A lone phenylalanine in a charged neighborhood: reading an antibody site on a bacterial acetyltransferase

One phenylalanine stands out on this surface. The loops around it are crowded with lysine, arginine, aspartate, glutamate and asparagine, so a binder meets a greasy ring set in a field of charge. The target is a serine acetyltransferase domain protein from Leptospira interrogans, whose enzyme family helps bacteria make cysteine.

Target sequence: MYFRKNIIIHPRSTIGYKAEIDDGVIVNIGTQIDHHCKIEKAVTIDPGVTLAGNVLIENFCTIHTRAVIINRIKIGSNSIIGAGTVIIRDVEPNSKVVGVPGKKLRRLFNKLMRSLI

The binder is an antibody Fv, with a heavy chain (HC) and a light chain (LC), each numbered sequentially.

Starting design: VH: EVQLQESGPSLVKPSQTLSLTCSVTGDSITNDYWSWIRKFPGNKLEYMGYIATSGTTIYHPSLKSRISITRDTSKNQHYLQLSSVTTEDTATYYCANYRGYYWGEGTLVTVSA VL: DIVLTQSPATLSVTPGDSVSLSCRASQSILMNLHWYQQKSHESPRLLIKYANTRLSGIPSRFSGSGSGTDFTLSINSVETEDFGMYFCQQSNTDIRTFGGGTKLEIK

The predicted pose of the binder on its target:
Amino acid sequence: MYFRKNIIIHPRSTIGYKAEIDDGVIVNIGTQIDHHCKIEKAVTIDPGVTLAGNVLIENFCTIHTRAVIINRIKIGSNSIIGAGTVIIRDVEPNSKVVGVPGKKLRRLFNKLMRSLI
Amino acid sequence: EVQLQESGPSLVKPSQTLSLTCSVTGDSITNDYWSWIRKFPGNKLEYMGYIATSGTTIYHPSLKSRISITRDTSKNQHYLQLSSVTTEDTATYYCANYRGYYWGEGTLVTVSA
Amino acid sequence: DIVLTQSPATLSVTPGDSVSLSCRASQSILMNLHWYQQKSHESPRLLIKYANTRLSGIPSRFSGSGSGTDFTLSINSVETEDFGMYFCQQSNTDIRTFGGGTKLEIK
């Protein structure tokens, strides 16, 4: 297995079969990353996140505490997934998504939510 | 090791449909996103579109009316169809995975009367 | 429509020279910029992803830098196998775009 620089995986996290984790990724405590997930550069995954199989998280995303992402989803680069969010469809780059099911934040709502996520 | 190979006709007449196959070995095509890219004479590259692990497709807006990317998971192949071709569609066509780690060898397709 | 402008169009150098290739984006793409090499009769080869992350197996003489709109690929002490085309590509949008390329050729 080839070693990548600056990868941090905290305790009780699981990394599934053929999952790929790039440089600068942080996987916080209790996170599940299922089979064939691909986690690109500098992604931060907060505690208790669940990624189902074949999830692609593009670079510089932040996935907040206890978010859930169903199988075969792409999270576009530079996106923020709010705490407890359930993602059931692909997320475009540069998005902020919250809720169950996940929805993009509108401009005014985004201002209020920045202090919470 | 994941390997990709394009196949299909090297000559297509104007107004016909260009049809190409990308054969993938070394992994299941359901485990990645698969793209088609073409290189025109003069070394210009164009990203044509991709098919996601879910089967959802995304196409370049300029091609959306003429392009179809499909797959057959039992054969581990994905396909490009480009309808109503003109001589301006003459290019070397590549299949690749979405992240760009694996590329086929490319196949030159000439559109000529 | 993110346009990537590469300069210069051609660099003529002697093996051992150090060179820099420029890629400028029409709007900020943060670090969503990748560099490919394509030698004659070969497929494109990804060298650098996300502006500055060299792929496994790529020689250390290749390095990338930049963010926002201005990006540079540097080749320290060019070797004979380095001659060919170099393309930048952005992934800030779902449909990616390529720069026009820089040809690195022997002087």
């Amino acid at each position: 297995m080839y070693f990548r620089k600056n990868i941090i995986i905290h305790p009780r996290s699981t990394i599934g079969y053929k999952a790929e984790i790039d440089d600068g990724v942080i996987v916080n405590i209790g996170t599940q990353i299922d089979h064939h997930c691909k986690i690109e550069k500098a992604v931060t995954i907060d505690p208790g996140v669940t990624l189902a199989g074949n999830v692609l998280i593009e670079n510089f995303c932040t996935i907040h505490t206890r978010a859930v992402i169903i199988n075969r989803i792409k999270i576009g680069s530079n996106s923020i997934i709010g705490a407890g969010t359930v993602i059931i469809r692909d997320v475009e780059p540069n998005s902020k998504v919250v809720g169950v099911p996940g929805k993009k934040l509108r401009r005014l709502f985004n201002k209020l939510m920045r202090s919470l996520i | 090791e994941v390997q990709l190979q394009e196949s299909g006709p090297s000559l297509v007449k104007p107004s016909q449909t260009l049809s190409l196959t990308c054969s993938v070995t070394g992994d299941s095509i359901t485990n990645d996103y698969w793209s088609w890219i073409r290189k025109f004479p003069g070394n210009k590259l164009e990203y044509m579109g991709y098919i996601a692990t879910s089967g959802t497709t995304i196409y370049h807006p300029s091609l959306k009316s003429r392009i179809s990317i499909t797959r057959d998971t039992s054969k581990n192949q994905h396909y490009l169809q480009l309808s109503s071709v003109t001589t301006e569609d003459t290019a070397t066509y590549y299949c690749a995975n979405y992240r760009g780690y694996y590329w086929g060898e490319g196949t030159l397709v000439t559109v000529s009367a | 429509d993110i346009v990537l402008t590469q300069s210069p169009a051609t660099l003529s150098v002697t093996p051992g020279d150090s060179v820099s290739l420029s890629c400028r984006a029409s709007q900020s793409i943060l670090m969503n910029l990748h560099w490919y090499q394509q030698k004659s009769h070969e497929s494109p080869r990804l060298l650098i992803k996300y502006a500055n992350t060299r792929l496994s197996g790529i020689p250390s003489r290749f390095s990338g830098s930049g963010s926002g709109t201005d990006f540079t690929l540097s080749i320290n002490s060019v070797e004979t196998e380095d001659f060919g085309m170099y393309f930048c590509q952005q992934s800030n949008t779902d449909i990616r775009t390529f720069g026009g390329g820089t040809k690195l050729e022997i002087k």

The phenylalanine is Phe60 of the target. In the starting model, LC Met31 packs against it. Around it, HC Arg99 pairs with target Glu20, LC Lys49 with Asp22, LC Arg96 with Glu58 and LC Asp94 with Lys74. HC Tyr33 and HC Tyr98 lie against Leu56 and Lys74. No laboratory measurement supports what follows: structures and outcomes alike are computed. Each round tests replacements against the reference, the best design so far.

Problem: What happens with HC Y33R/LC S56A? HC Tyr33, in CDR-H1, packs on target Leu56 and Lys74. LC Ser56, in CDR-L2, has no steady contact.

Solution: The pair is predicted to be strongly deleterious, and the reference stays. The model gives no trustworthy placement for either new residue. A likely factor is charge, since arginine brings a second positive group towards Lys74.

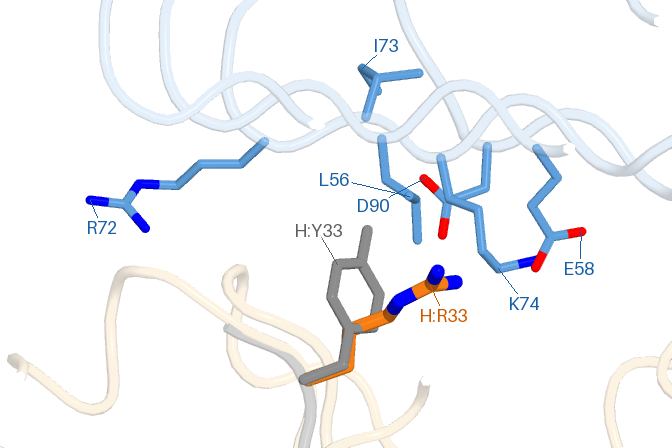
HC Y33R laid onto the earlier design's pose, with the old side chain gray, the new one orange and target residues, including Leu56 and Lys74, blue. Each close-up shows one of several predicted models, with close polar atoms joined by dashes; the text counts only contacts that most of the models share.

Problem: Can the binder accept HC R99G/LC N52T/T53D? HC Arg99, in CDR-H3, forms a salt bridge with target Glu20 and packs on Lys38, despite their like charges. LC Asn52 and Thr53, in CDR-L2, both hydrogen-bond to Lys41.

Solution: This is a far poorer predicted binder, so the reference is unchanged. The new contacts cannot be read reliably. Glycine has no side chain to answer Glu20, which may contribute, but the three replacements are not separated.

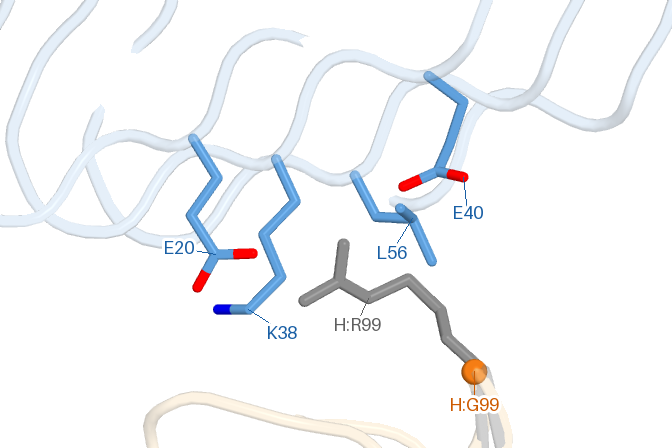
HC R99G laid onto the earlier design's pose, near target Glu20, Lys38 and Glu40.

Problem: Does LC K49G/Y50W suit the acidic side of the site? LC Lys49, a framework residue, pairs with target Asp22 but sits near Arg4. LC Tyr50, in CDR-L2, hydrogen-bonds to Glu40 and packs on Glu40, Lys41 and Asn59.

Solution: The variant is predicted to bind much more weakly and is set aside. Its interface is not confidently modelled. Losing the positive charge opposite Asp22 is one plausible cause; the larger ring at position 50 could be another.

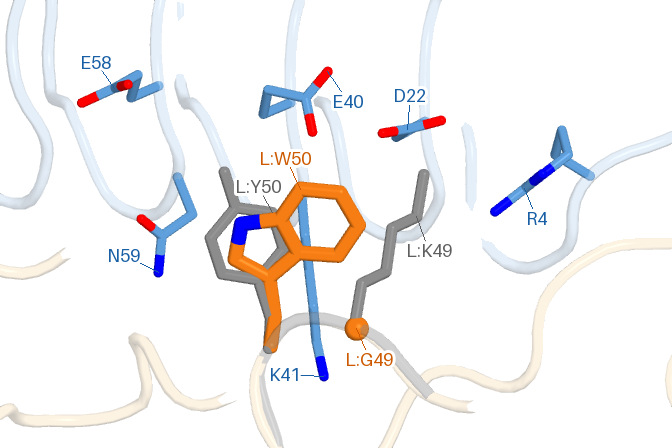
LC K49G and Y50W laid onto the earlier design's pose, near target Asp22, Glu40, Lys41 and Asn59.

Problem: How does HC T53S/LC N92D fare? HC Thr53, in CDR-H2, packs on target Arg72 and hydrogen-bonds to it through its own backbone. LC Asn92, in CDR-L3, makes only light contact with Ser77, Asn78, Pro93 and Asn94.

Solution: A strongly deleterious effect is predicted, and neither replacement is kept. No dependable contacts emerge for the new residues. The aspartate may be poorly placed, as it adds a charge among uncharged neighbors.

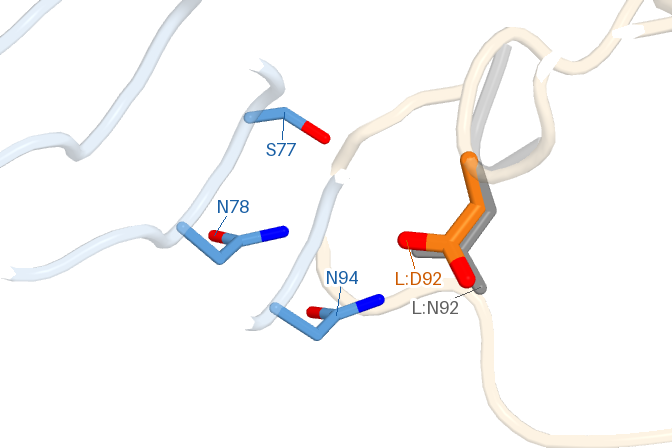
LC N92D laid onto the earlier design's pose, near target Ser77, Asn78 and Asn94.

Problem: What does HC D27E/LC N92G do? HC Asp27, in CDR-H1, lies at the fringe of target Lys18 and His36. LC Asn92 again has its light contacts with Ser77, Asn78, Pro93 and Asn94.

Solution: Predicted binding is far weaker, so the reference holds. The pose is too uncertain to show new contacts, and the slight old ones do not explain so large a drop.

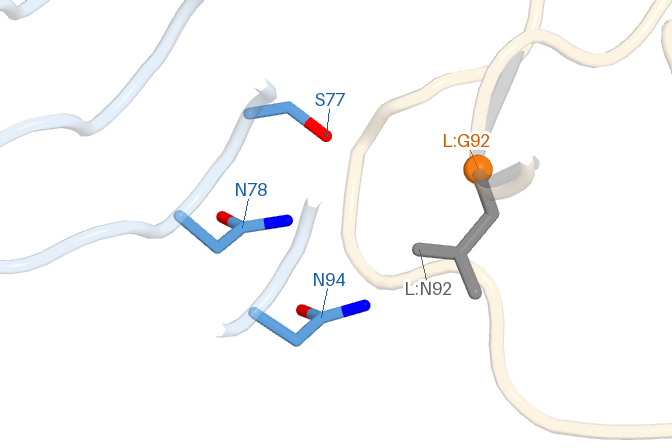
LC N92G laid onto the earlier design's pose, near target Ser77, Asn78 and Asn94.

Problem: Is there room for HC S54H/LC K49S/D94Y? HC Ser54, in CDR-H2, grazes target Arg72. LC Lys49 pairs with Asp22, and LC Asp94, in CDR-L3, forms a salt bridge with Lys74.

Solution: The trio is predicted to be strongly deleterious and goes no further. Its new contacts remain unresolved. As with the glycine tried earlier at LC 49, serine removes the positive charge facing Asp22, though the other two changes may matter as much.

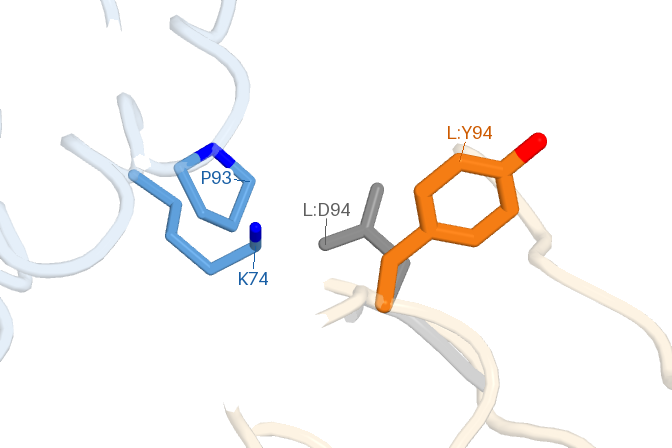
LC D94Y laid onto the earlier design's pose, near target Lys74 and Pro93.

Problem: Can smaller side chains serve in HC Y101A/LC D94S? HC Tyr101, in CDR-H3, lightly touches target Glu20 and Asp22. LC Asp94 holds its salt bridge with Lys74.

Solution: This too is a much poorer predicted binder, and the reference remains. The model does not settle on an interface for it. Serine is shorter than aspartate and may not reach Lys74 as well, but the loss of the tyrosine is not tested separately.

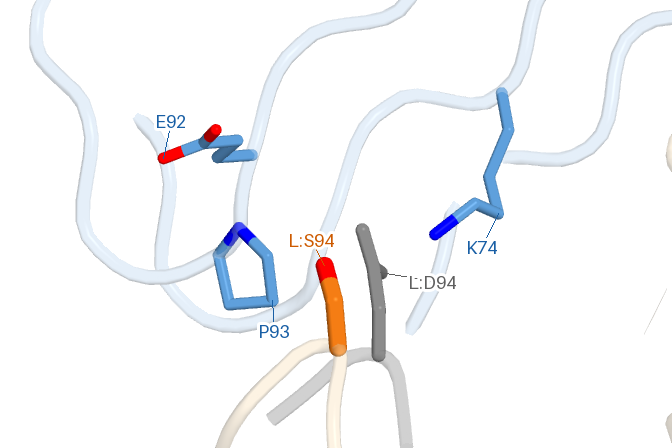
LC D94S near target Lys74, Glu92 and Pro93.

Problem: What follows from HC T53D/Y98P/R99K? HC Thr53 contacts target Arg72. HC Tyr98, in CDR-H3, packs on Leu56 and Lys74 and hydrogen-bonds to Glu58. HC Arg99 pairs with Glu20.

Solution: The variant is predicted to be deleterious, and the reference is retained. Replacement contacts are not clear. Proline cannot supply tyrosine's aromatic ring or hydroxyl, which may hurt, yet the result belongs to all three changes together.

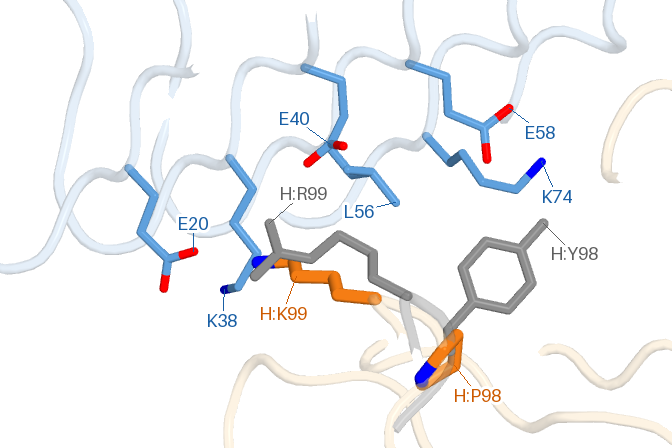
HC Y98P and R99K laid onto the earlier design's pose, near target Glu20, Leu56, Glu58 and Lys74.

Problem: How does the site receive HC S54L/LC R96E? HC Ser54 only grazes target Arg72. LC Arg96, in CDR-L3, forms a salt bridge with Glu58.

Solution: A far weaker binder is predicted, so both replacements are dropped. There is no reliable view of the new interface. Glutamate at LC 96 would set negative against negative at Glu58, a likely part of the problem.

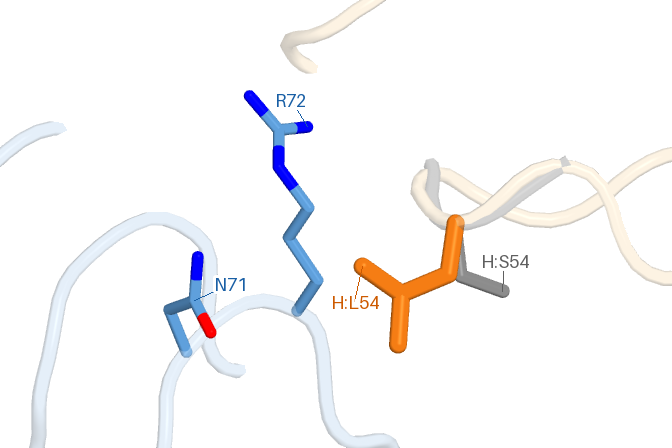
HC S54L laid onto the earlier design's pose, near target Asn71 and Arg72.

Problem: What if both CDR-H2 positions change in HC T53S/S54A? HC Thr53 packs on target Arg72 and bonds to it through its backbone, while HC Ser54 barely reaches the same arginine.

Solution: The pair is predicted to be beneficial and becomes the new reference. HC Ser53 still packs on Arg72 and now hydrogen-bonds to it through its side chain; HC Ala54 touches it lightly. Elsewhere, HC Tyr33 gains hydrogen bonds to the backbone of Arg72 and to Asp90, while HC Tyr98 loses its bond to Glu58. The smaller side chains may ease the fit around Arg72.

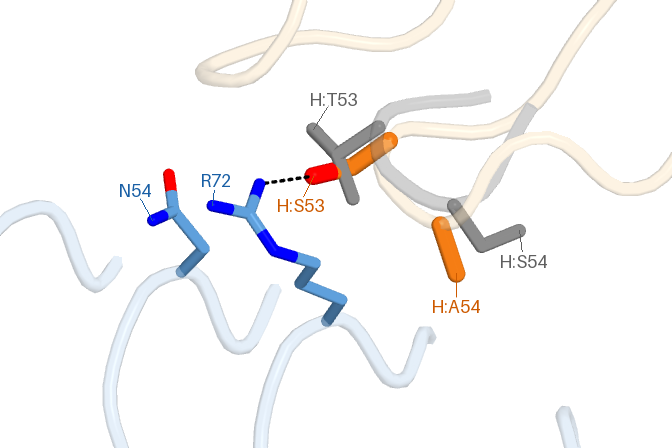
HC T53S and S54A near target Asn54 and Arg72.

Problem: Starting from that design, what does HC Y33F/LC L30N/N32D do? HC Tyr33 packs on target Lys74 and hydrogen-bonds to Asp90 and to the backbone of Arg72 and Lys74. In CDR-L1, LC Leu30 packs on Asn78 and LC Asn32 hydrogen-bonds to Ser77.

Solution: Predicted binding falls sharply, and the reference stands. The contacts of the new side chains cannot be assigned. A negative charge at LC 32, beside uncharged Ser77, is one suspect among three.

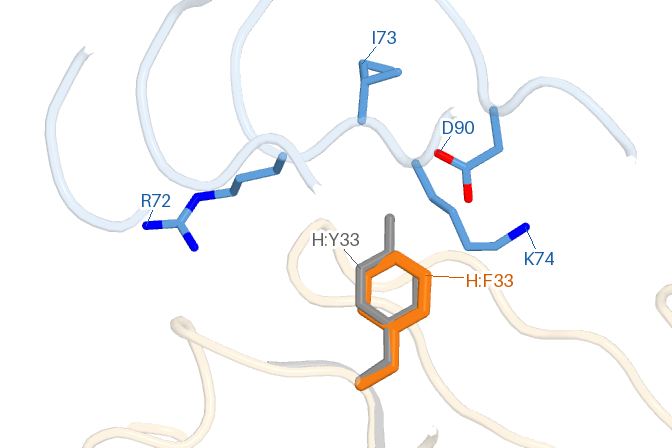
HC Y33F laid onto the earlier design's pose, near target Arg72, Ile73, Lys74 and Asp90.

Problem: And LC L30N/N32D, with HC Tyr33 left alone? The starting contacts are the same: LC Leu30 on target Asn78, LC Asn32 bonded to Ser77.

Solution: The pair is still predicted to be strongly deleterious, so it is not adopted. Again the pose is unresolved. Keeping the tyrosine does not rescue the design, which fits an unwelcome charge at LC 32 but does not yet clear LC 30.

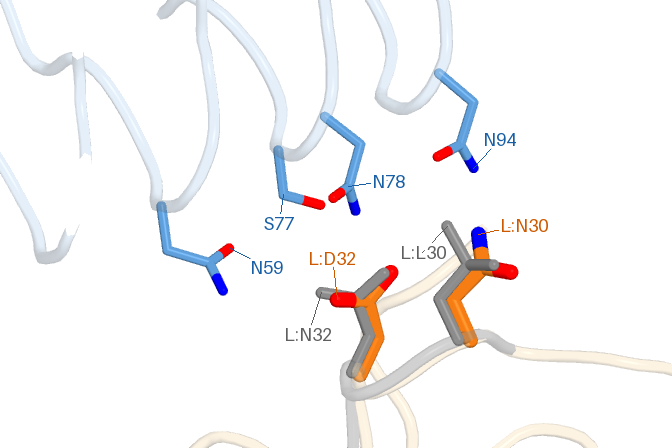
LC L30N and N32D laid onto the earlier design's pose, near target Asn59, Ser77, Asn78 and Asn94.

Problem: What about HC Y33F/LC L30N, with LC Asn32 kept? HC Tyr33 has its ring on target Lys74 and its hydrogen bonds to Asp90 and the backbone of Arg72 and Lys74; LC Leu30 packs on Asn78.

Solution: The change is predicted to be neutral, and the reference stays. HC Phe33 packs on Leu56 and Lys74, and HC Tyr98 regains Leu56, while LC Asn30 only skims Asn78 and Asn94. The retained aromatic ring may offset the lost hydrogen bonds. This variant differs from the earlier triple only at LC 32, so in this setting N32D accounts for the predicted harm.

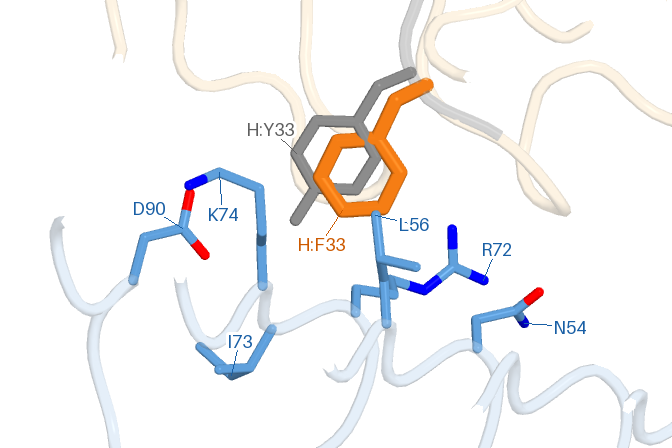
HC Y33F near target Leu56, Arg72, Lys74 and Asp90.

Problem: Can LC L30N/Y50V work beside Phe60? LC Leu30 packs on target Asn78. LC Tyr50 hydrogen-bonds to Glu40 and packs on Glu40 and Asn59.

Solution: This is a better predicted binder and becomes the reference. LC Asn30 hydrogen-bonds to Asn94, LC Val50 packs on Asn59 and Phe60, and LC Asn32 gains a bond to Asn78. Valine gives up the link to Glu40, but its compact, greasy side chain probably suits Phe60.

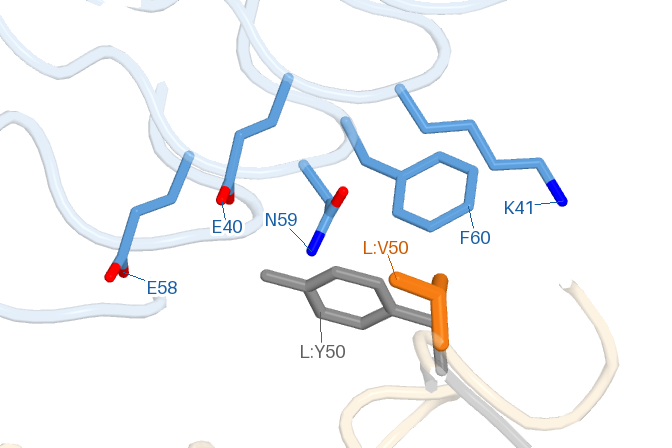
LC Y50V near target Glu40, Lys41, Asn59 and Phe60.

Problem: What does HC T56S/LC S91I/D94N change? HC Thr56, in CDR-H2, has no steady contact. LC Ser91, in CDR-L3, lightly touches target Ser77 and Pro93. LC Asp94 pairs with Lys74 but lies close to Glu92, which is also negative.

Solution: The trio is predicted to bind more tightly, and all three join the reference. LC Asn94 hydrogen-bonds to Lys74 and packs on Pro93; LC Ile91 lightly meets Asn59 and Ser77; HC Ser56 stays out of contact. LC Asn30 now packs on Phe60. Asparagine matches aspartate in size without its repulsion from Glu92, a plausible but unisolated gain.

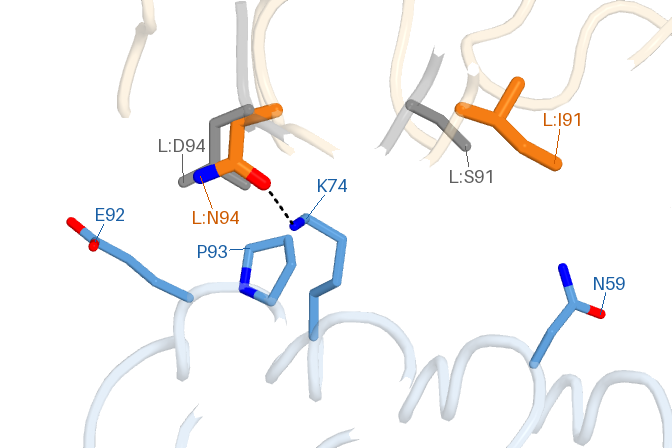
LC S91I and D94N near target Asn59, Lys74, Glu92 and Pro93.

Problem: In this setting, does HC Y33F/LC L55M matter? HC Tyr33 packs on target Leu56 and Lys74 and hydrogen-bonds to the backbone of Arg72 and Lys74. LC Leu55, in CDR-L2, has no steady contact.

Solution: A neutral effect is predicted, so the reference is left as it is. HC Phe33 keeps the packing but loses the hydrogen bonds, and LC Met55 stays clear of the target. The ring seems to count for more than the hydroxyl here.

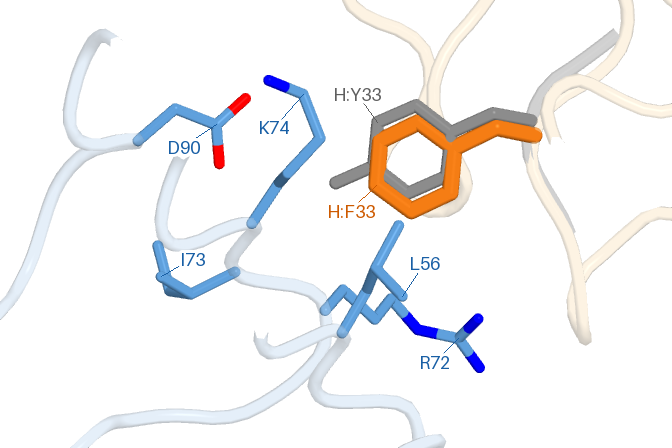
HC Y33F near target Leu56, Arg72, Ile73, Lys74 and Asp90.

Problem: Would more aromatic character near Phe60 help, as in LC M31F/N32H? LC Met31, in CDR-L1, packs on target Phe60. LC Asn32 also packs there and hydrogen-bonds to Asn59 and Asn78.

Solution: The pair is predicted to be strongly deleterious and is rejected. No new contacts can be named with confidence. Two rings may be too bulky for this spot, though neither was tried alone.

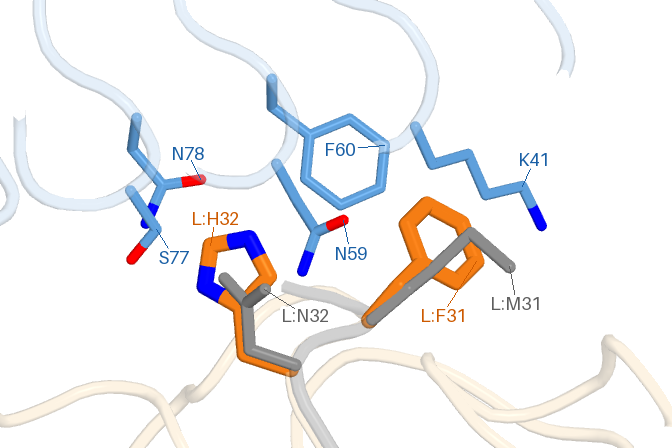
LC M31F and N32H laid onto the earlier design's pose, near target Asn59, Phe60, Ser77 and Asn78.

The best design is therefore the reference carrying HC T53S/S54A/T56S and LC L30N/Y50V/S91I/D94N. It is predicted to bind far more tightly than the starting design, with a confidently modelled interface.

Final design: VH: EVQLQESGPSLVKPSQTLSLTCSVTGDSITNDYWSWIRKFPGNKLEYMGYIASAGSTIYHPSLKSRISITRDTSKNQHYLQLSSVTTEDTATYYCANYRGYYWGEGTLVTVSA VL: DIVLTQSPATLSVTPGDSVSLSCRASQSINMNLHWYQQKSHESPRLLIKVANTRLSGIPSRFSGSGSGTDFTLSINSVETEDFGMYFCQQINTNIRTFGGGTKLEIK

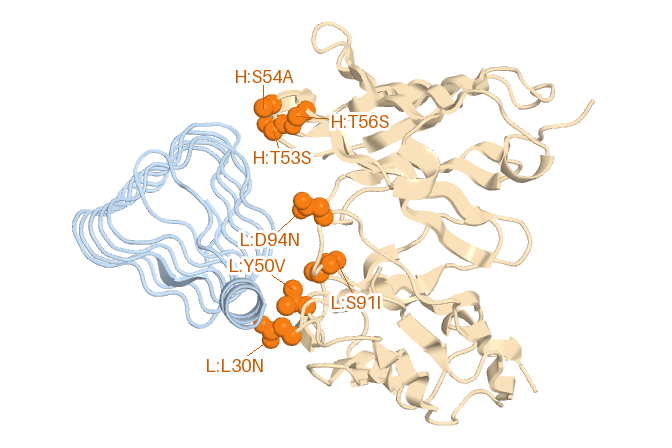
The whole final complex, with the target pale blue, the binder pale orange and the side chains that differ from the start shown as orange spheres.

What does this target want? Around Phe60, the predictions favor a compact, greasy side chain at LC 50, methionine at LC 31 and uncharged asparagines at LC 30 and LC 32. Aspartate at LC 32 is the clearest thing to avoid; extra rings at LC 31 and LC 32 look risky as a pair.

Charge needs matching. The modelled interface keeps HC Arg99 against Glu20 and Glu40, LC Lys49 against Asp22 and LC Arg96 against Glu58. Every variant that altered these positions is predicted to be worse, but always alongside other changes. Near Lys74, LC 94 seems to prefer asparagine, which can hydrogen-bond without facing Glu92 as a like charge.

At HC 33, an aromatic ring over Leu56 and Lys74 looks sufficient: phenylalanine was neutral in two pairings, while arginine appeared only in a failed one. By Arg72, small residues at HC 53 and HC 54 are favored together, and larger ones at HC 54 appeared only in failed combinations. Polar contacts from HC Asn31 to His36, Lys38 and Asn54, and from LC Asn52 and Thr53 to Lys41, complete the modelled interface and are sensible to preserve.